Scientist: The target is a thioesterase domain-containing protein from Parmeliaceae.

Target sequence: MAESKPTALTLAKDFVEALLAGSHDHGFDYELCKAMTVVSASLDPNPRAATRLTVTLAMCNLSGTLHGGAISTLFDVCTTVALATARREGFWEMAGVTRTLSTTCLLPVFPGEEIEIVGEVVQIGKKLAHILAKMTLVRNGKLLATGVHDKANIDPPAAIFGLTSKL

Starting minibinder: MSRKSRREKIEELRELLRSIREKYQAALRDEGVSSKDLFIEKFFEWFKLRRFVRRNGLDFDDIDDLL

The two are predicted to dock like this:
Amino acid sequence: MAESKPTALTLAKDFVEALLAGSHDHGFDYELCKAMTVVSASLDPNPRAATRLTVTLAMCNLSGTLHGGAISTLFDVCTTVALATARREGFWEMAGVTRTLSTTCLLPVFPGEEIEIVGEVVQIGKKLAHILAKMTLVRNGKLLATGVHDKANIDPPAAIFGLTSKL
Amino acid sequence: MSRKSRREKIEELRELLRSIREKYQAALRDEGVSSKDLFIEKFFEWFKLRRFVRRNGLDFDDIDDLL
Repeated sequence: MAESKPTALTLAKDFVEALLAGSHDHGFDYELCKAMTVVSASLDPNPRAATRLTVTLAMCNLSGTLHGGAISTLFDVCTTVALATARREGFWEMAGVTRTLSTTCLLPVFPGEEIEIVGEVVQIGKKLAHILAKMTLVRNGKLLATGVHDKANIDPPAAIFGLTSKL
Repeated sequence: MSRKSRREKIEELRELLRSIREKYQAALRDEGVSSKDLFIEKFFEWFKLRRFVRRNGLDFDDIDDLL
């Protein structure tokens, strides 16, 4: 069977699938991940991914608008999805862990509205990655929130899986 | 006061590493397992290993010593 190189979009979608499989419907972010669709991804000029979802009442605070914690969680996941487009064996394969996550909420978001979250990796080295997030309203492009995610690489040595060295 | 010694924890880690490698290598050789499924397997087993290491007060130097 011939192996083909996955596209950035495939890498992003596979990563979301991995998150869902690992959660076993118990994860903190499971329902948010289940609700999202990756709509685009690319590597040029930077690793970038866009996801969309429709806000539900369950995602909202007592005032009936998208909860700030949900926005932060969406930024956590969606910037990591963007990072995942650049992954390969030996390079951010496991997508790291959060060091810093910052969220600025600019406008309220109501249940039933479709939103788009774009993550863009603006700096990535062996150990650290810096990723920007923007949330916009799909129907008119209005900016709803911005964020920044700094991640630390946690990739395993390949030898754990028996790939590059012998025991 | 029955706490596992560091030696006992390292032996459990050794067995876990062997189990992970055997499972992944078997999946890698299985023509019915897709590239996506291989990634998901690797992802899950890595985080499982990390939980074991953290829960037992070990660190990744302990893993390197066993490889």

Colleague: All the structures and binding effects here come from computation, not measurement.

Scientist: Is the F44H/W46Q variant predicted to bind more poorly than the starting design, our first reference?

Colleague: Yes, far more poorly, and it cannot be placed reliably on the target. On binder helix 2, Phe44 only grazes target His24, but Trp46 rests against target Met94, Pro156 and Ile160 and hydrogen-bonds to the Ile154 backbone. Glutamine probably covers that nonpolar patch poorly, though either change could contribute.

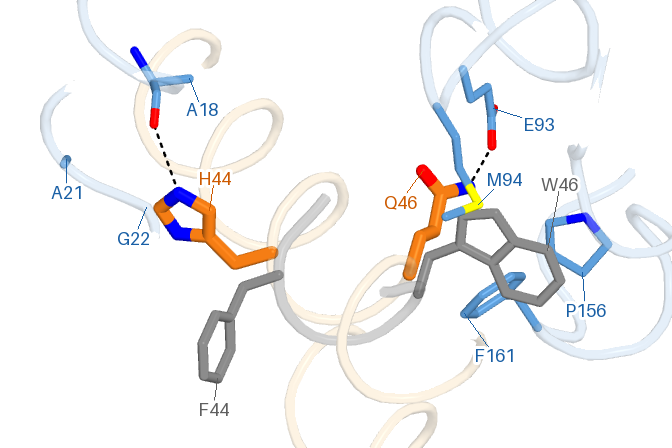
W46Q and F44H near target Ala18, Met94 and Pro156, with old side chains gray, new ones orange and target residues blue. Throughout, dashed lines are the polar contacts of just the one model drawn; the text follows the consensus of the predictions, so the two can differ.

Scientist: True or false: L28E/F39I would boost predicted affinity.

Colleague: False; it drops sharply, leaving no dependable binding position. The binder's Leu28 only brushes target Leu163, whereas its Phe39 lies against target Phe15, Ala18 and Arg87. Isoleucine may be a poor substitute for that flat ring.

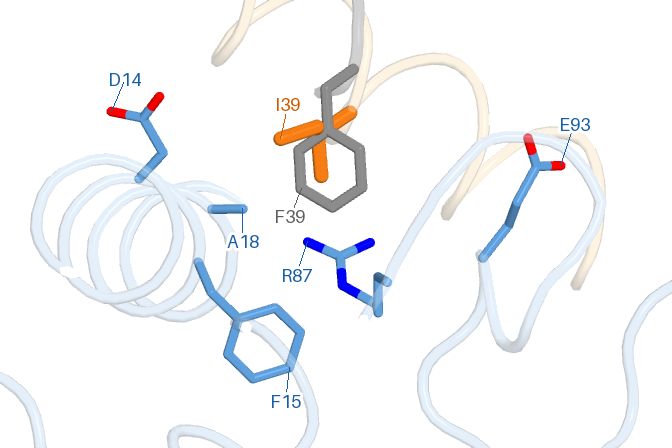
F39I beside target Phe15, Ala18 and Arg87.

Scientist: Could K42R/F47D cost the binder some of its grip?

Colleague: Yes, the modelled grip loosens greatly, and the placement becomes uncertain. The binder's Lys42 forms a salt bridge with target Glu93, and its Phe47 touches target Ile154. Arginine keeps the charge, so I suspect aspartate beside a hydrophobic residue more.

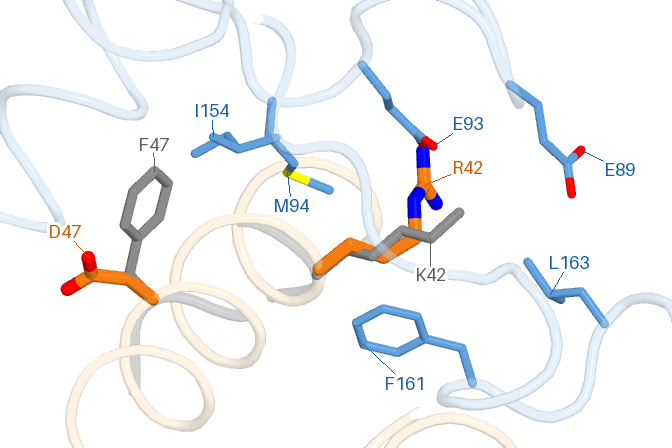
K42R and F47D near target Glu93 and Ile154, with the variant laid onto the reference pose.

Scientist: If F43W/W46R were the only difference from the reference, would binding remain the same?

Colleague: No, it is expected to fall steeply, with no trustworthy arrangement. The binder's Phe43 nestles among target Phe15, Ala18, Leu19 and Met94. Tryptophan may crowd that spot, while arginine brings charge to the nonpolar site Trp46 covered.

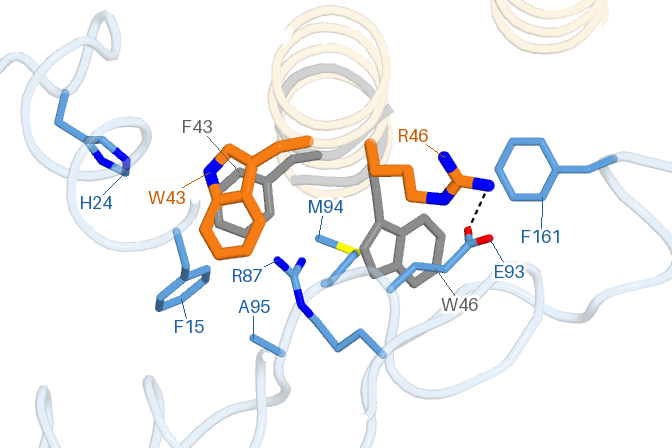
W46R and F43W near target Phe15, Glu93 and Met94.

Scientist: Does I40Y/L49T compromise recognition of the target?

Colleague: Yes, predicted recognition suffers, and the binder's position is doubtful. Its Ile40 meets target Ala18, and its Leu49 meets target Ile160. Tyrosine could be too bulky, or threonine too small and polar.

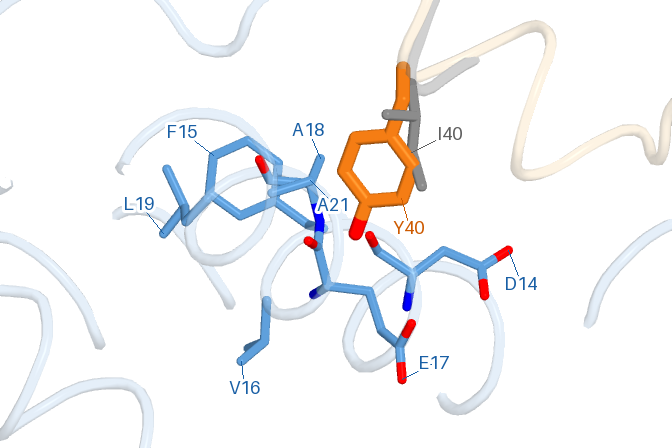
I40Y near target Glu17 and Ala18, with the variant laid onto the reference pose.

Scientist: Is the F39W/I63V variant a poorer binder than the reference?

Colleague: No, it is predicted to be far better, and becomes the reference. The binder's Trp39 keeps phenylalanine's partners, reaches target Asp14 and hydrogen-bonds to the target's Glu93 backbone. Val63, on helix 3, gives up isoleucine's contact with target Ile160, while binder Lys36 gains a salt bridge to Asp14. Tryptophan's larger ring and NH donor plausibly explain the gain, though neither change appears alone.

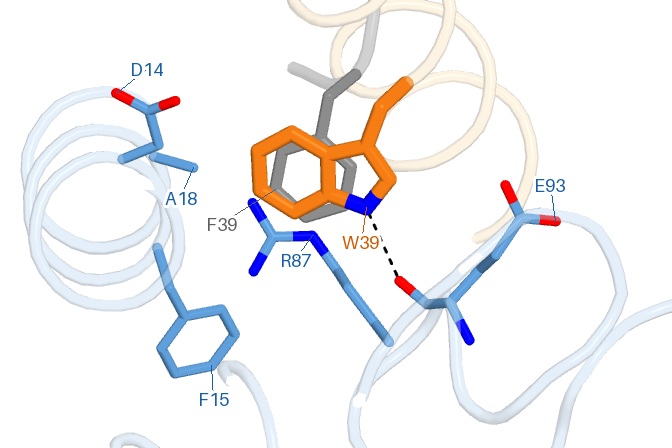
F39W among target Asp14, Phe15, Ala18, Arg87 and Glu93.

Scientist: True or false: S35D/F44G would boost affinity.

Colleague: False; computed affinity goes down. The binder's Asp35 replaces serine's hydrogen bonds to target Glu3 with a nearby like charge. Binder Phe44 lies across target Ala18, Ala21 and Gly22 in this reference; glycine loses that cover and may also weaken the helix.

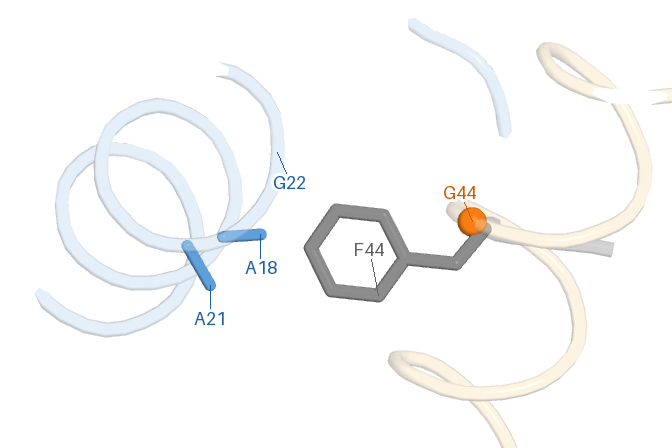
F44G opposite target Ala18, Ala21 and Gly22.

Scientist: Could I20R/F44H cost the binder some grip?

Colleague: Yes, the predicted grip loosens. On binder helix 1, Arg20 loses isoleucine's contact with target Phe161. His44 stays against target Ala21 and Gly22 and hydrogen-bonds to the Ala18 backbone. Both changes make hydrophobic positions more polar, which the new bond apparently cannot offset.

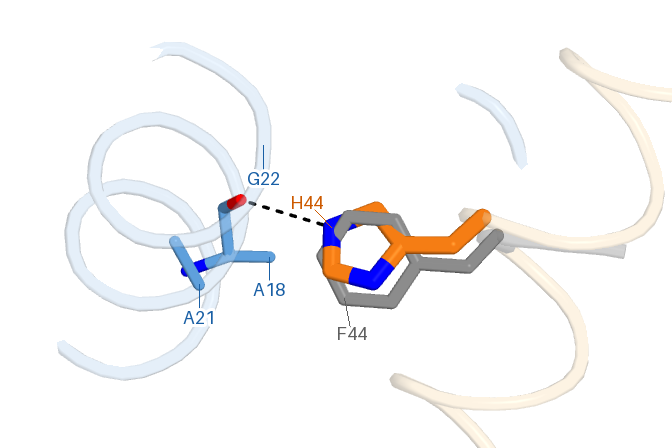
F44H beside target Ala18, Ala21 and Gly22.

Scientist: With R21I/K42D as the only difference, would binding remain the same?

Colleague: No, modelled binding decreases greatly, and no placement is convincing. The binder's Arg21 hydrogen-bonds to the target's Ala159 backbone, which an isoleucine side chain cannot do. Aspartate at binder position 42 probably repels lysine's former partner, target Glu93.

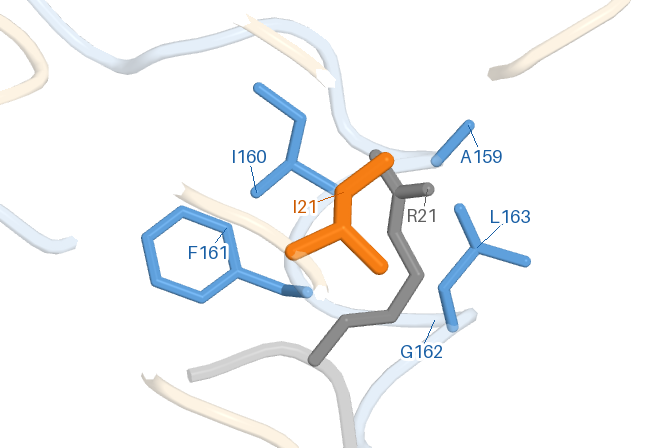
R21I near target Ala159, Phe161 and Gly162.

Scientist: Does S35D/W46F compromise recognition?

Colleague: No, predicted recognition is about the same, so the reference stays. The binder's Phe46 loses tryptophan's hydrogen bond and its reach to target Ile160 and Phe161, but sits against Met94, Ile154 and Pro156. An aromatic ring may be enough. Binder Asp35 now pairs with target Lys166, which could compensate, and it makes Gly44 the likelier culprit in S35D/F44G.

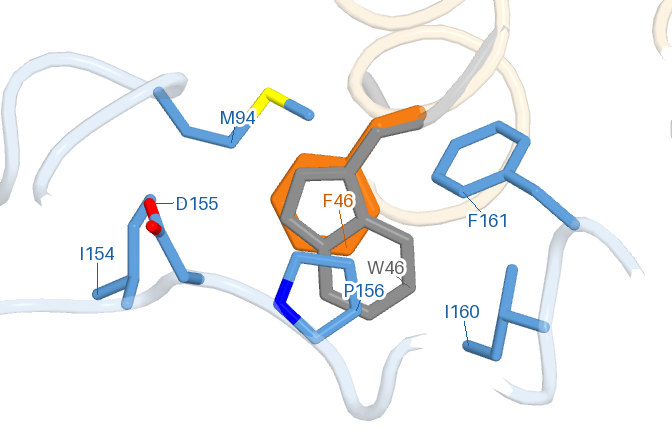
W46F beside target Met94, Ile154 and Pro156.

Scientist: Is the G57R/D64M variant a poorer binder?

Colleague: No, it is a better one in the predictions, and takes over as the reference. Binder loop position 57 makes no lasting target contact before or after. On helix 3, Met64 reaches target Pro157, which aspartate did not. That nonpolar contact may help, though Arg57 could act indirectly. The gain comes despite binder Arg21 losing its bond to target Ala159.

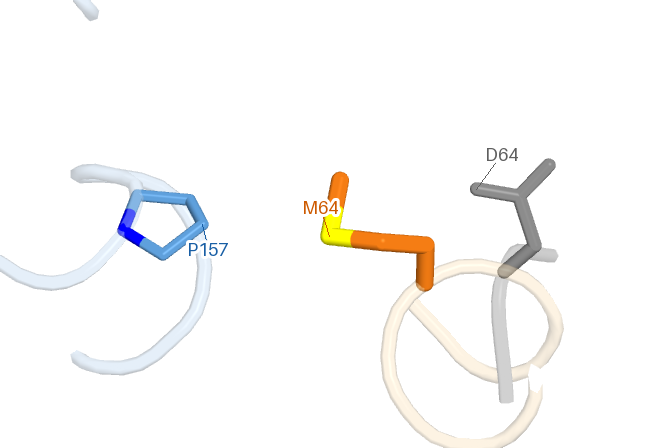
D64M next to target Pro157.

Scientist: True or false: I10L/R21K would boost affinity.

Colleague: False; expected affinity stays about level. Binder position 10 is off the interface with either residue, and Lys21 touches target Gly162 just as arginine does.

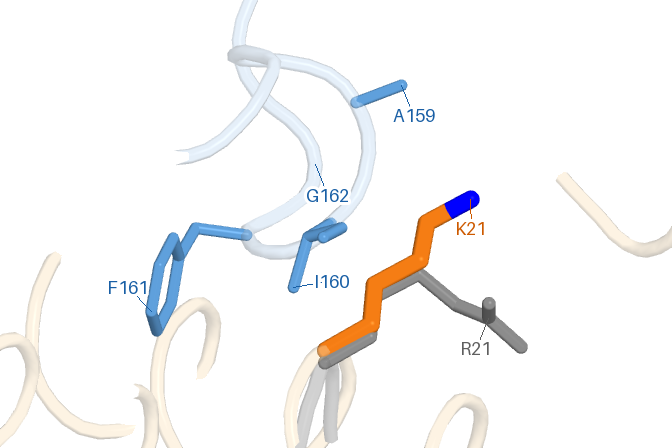
R21K near target Phe161 and Gly162.

Scientist: Could E11R/R21K cost any grip?

Colleague: No, the computed grip is much as before. The charge reversal at binder position 11 involves no steady target partner, and Lys21 again meets target Gly162.

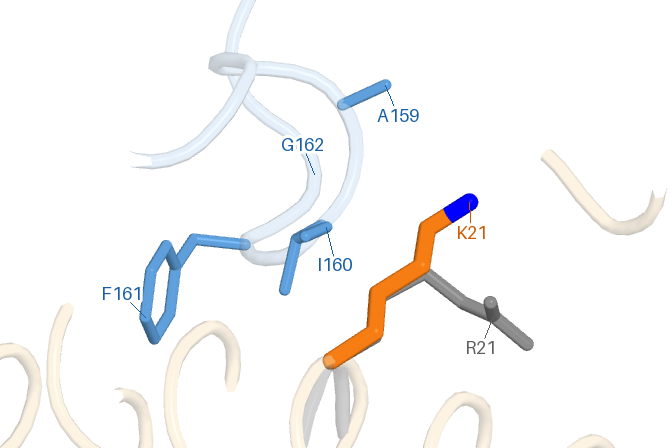
R21K alongside target Ala159 through Gly162.

Scientist: If only R21K/D65N differed, would binding remain the same?

Colleague: Yes, roughly, by prediction. Neither Asp65 nor Asn65 of the binder engages the target, and Lys21 keeps the contact with target Gly162. Lysine and arginine look interchangeable there. None of these R21K variants is carried forward.

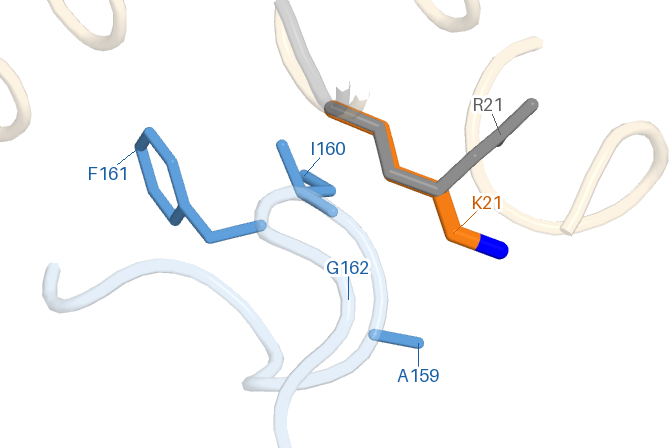
R21K by target Ile160, Phe161 and Gly162.

Scientist: Does K36Y/W46I compromise recognition?

Colleague: Yes, severely in the model, which finds no reliable way to seat the binder. Tyrosine cannot replace the salt bridges from binder Lys36 to target Asp14 and Glu17. Ile46 is hydrophobic but lacks a ring to spread over target Met94 and Pro156. Either loss could matter.

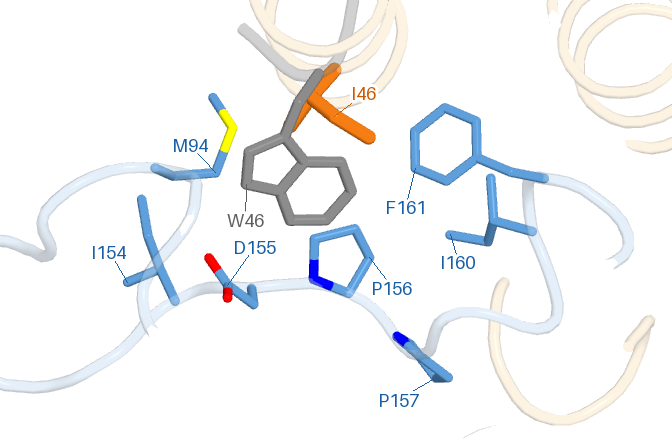
W46I near target Met94, Pro156 and Ile160.

Scientist: Is the S35K/F60M variant a poorer binder?

Colleague: No, it is predicted to be about equivalent, and is not kept. The binder's Lys35 loses serine's side-chain hydrogen bond to target Glu3 but retains the backbone one, which may explain the tolerance. Binder position 60 stays clear of the target either way.

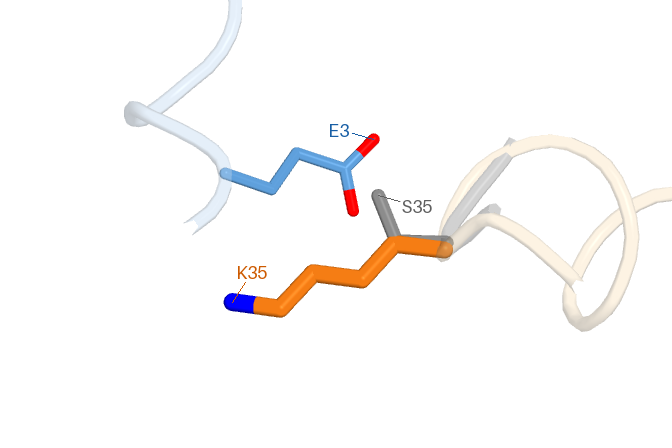
S35K beside target Glu3.

Scientist: True or false: I20W/M64I would boost affinity.

Colleague: False; predicted affinity falls a long way. The binder's Trp20 and Ile64 keep their respective partners, target Phe161 and Pro157, and both add Ile160. However, binder Arg21, Leu49 and Leu67 lose contact with target Gly162, Ile160 and Ala159, respectively. Crowding is possible, but the contacts do not clearly explain so large a drop.

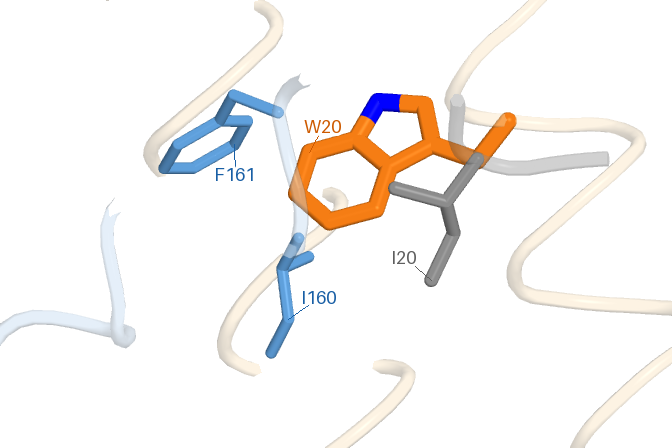
I20W against target Ile160 and Phe161.

Scientist: Could S34R/K36N cost the binder some grip?

Colleague: Yes, the modelled grip loosens considerably. The binder's Asn36 trades lysine's salt bridges with target Asp14 and Glu17 for a hydrogen bond to the Asp14 backbone. Arg34, replacing a loop serine that skimmed target Glu3, picks up Glu17, but binder Ser35 lets go of Glu3 and Trp39 leaves Asp14. Moving the positive charge seems to unsettle its neighbours.

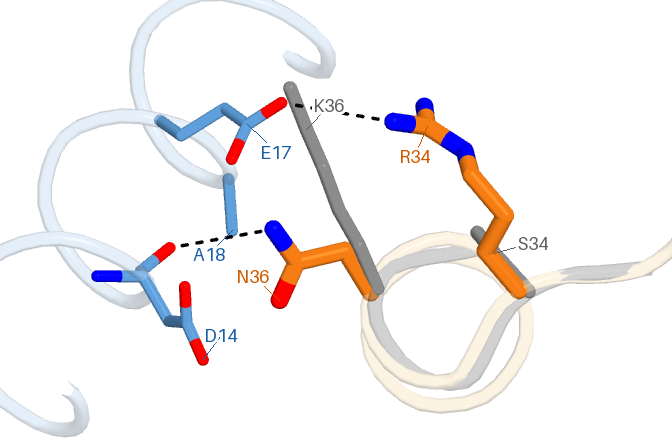
K36N and S34R near target Asp14 and Glu17, with the reference binder laid onto the new pose.

Scientist: With only Q25N/E45N different, would binding remain the same?

Colleague: No, it is expected to decrease. The binder's Gln25 hydrogen-bonds to the backbone of target Phe161 and Gly162, and its Glu45 leans on Phe161. Both asparagines scarcely reach Phe161, probably because they are shorter. New bonds from binder Arg21 to the backbone of target Ala159 and Ile160 do not appear to make up for it.

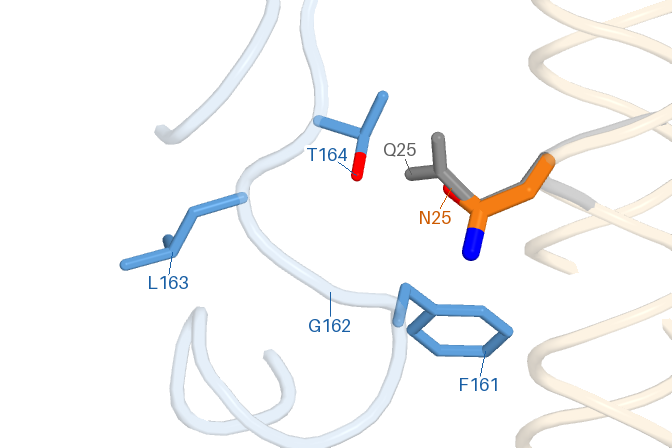
Q25N near target Phe161, Gly162 and Leu163.

Scientist: Which design comes out best overall?

Colleague: The one carrying F39W/G57R/I63V/D64M. Its modelled interface is confident, and it is predicted to bind far better than the start.

Final sequence: MSRKSRREKIEELRELLRSIREKYQAALRDEGVSSKDLWIEKFFEWFKLRRFVRRNRLDFDDVMDLL

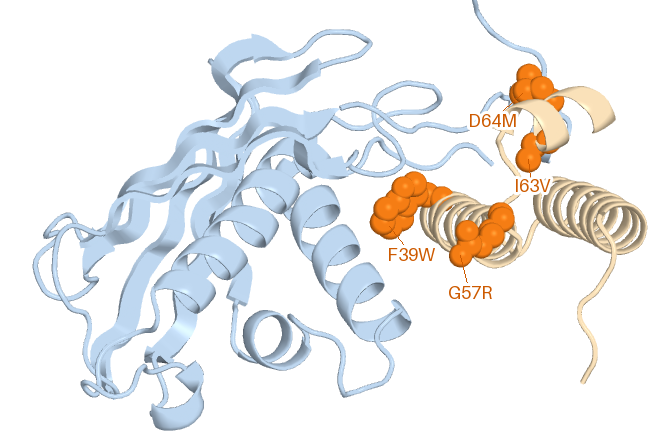
The final complex, with the target pale blue, the binder pale orange and side chains that differ from the start as orange spheres.

Scientist: What does this target want from a binder?

Colleague: With changes made in pairs, single positions are a matter of inference, but the predictions favor an aromatic face on binder helix 2. That means Trp39 and Phe43 against target Phe15 and Ala18, Phe44 over Ala21 and Gly22, tryptophan or phenylalanine at 46 against Met94 and Pro156, and Phe47 by Ile154. Around it, they favor positive charges at binder positions 36, for target Asp14 and Glu17, and 42, for Glu93.

Along the target's Pro157 to Gly162 stretch, they favor nonpolar side chains like the binder's Ile20, Leu49 and Met64, with Gln25 long enough to reach the backbone. Binder position 21 takes arginine or lysine, and 35 tolerates either charge. They disfavor stripping the aromatic rings, removing the positive charges, shortening Gln25, or adding bulk or charge at 20.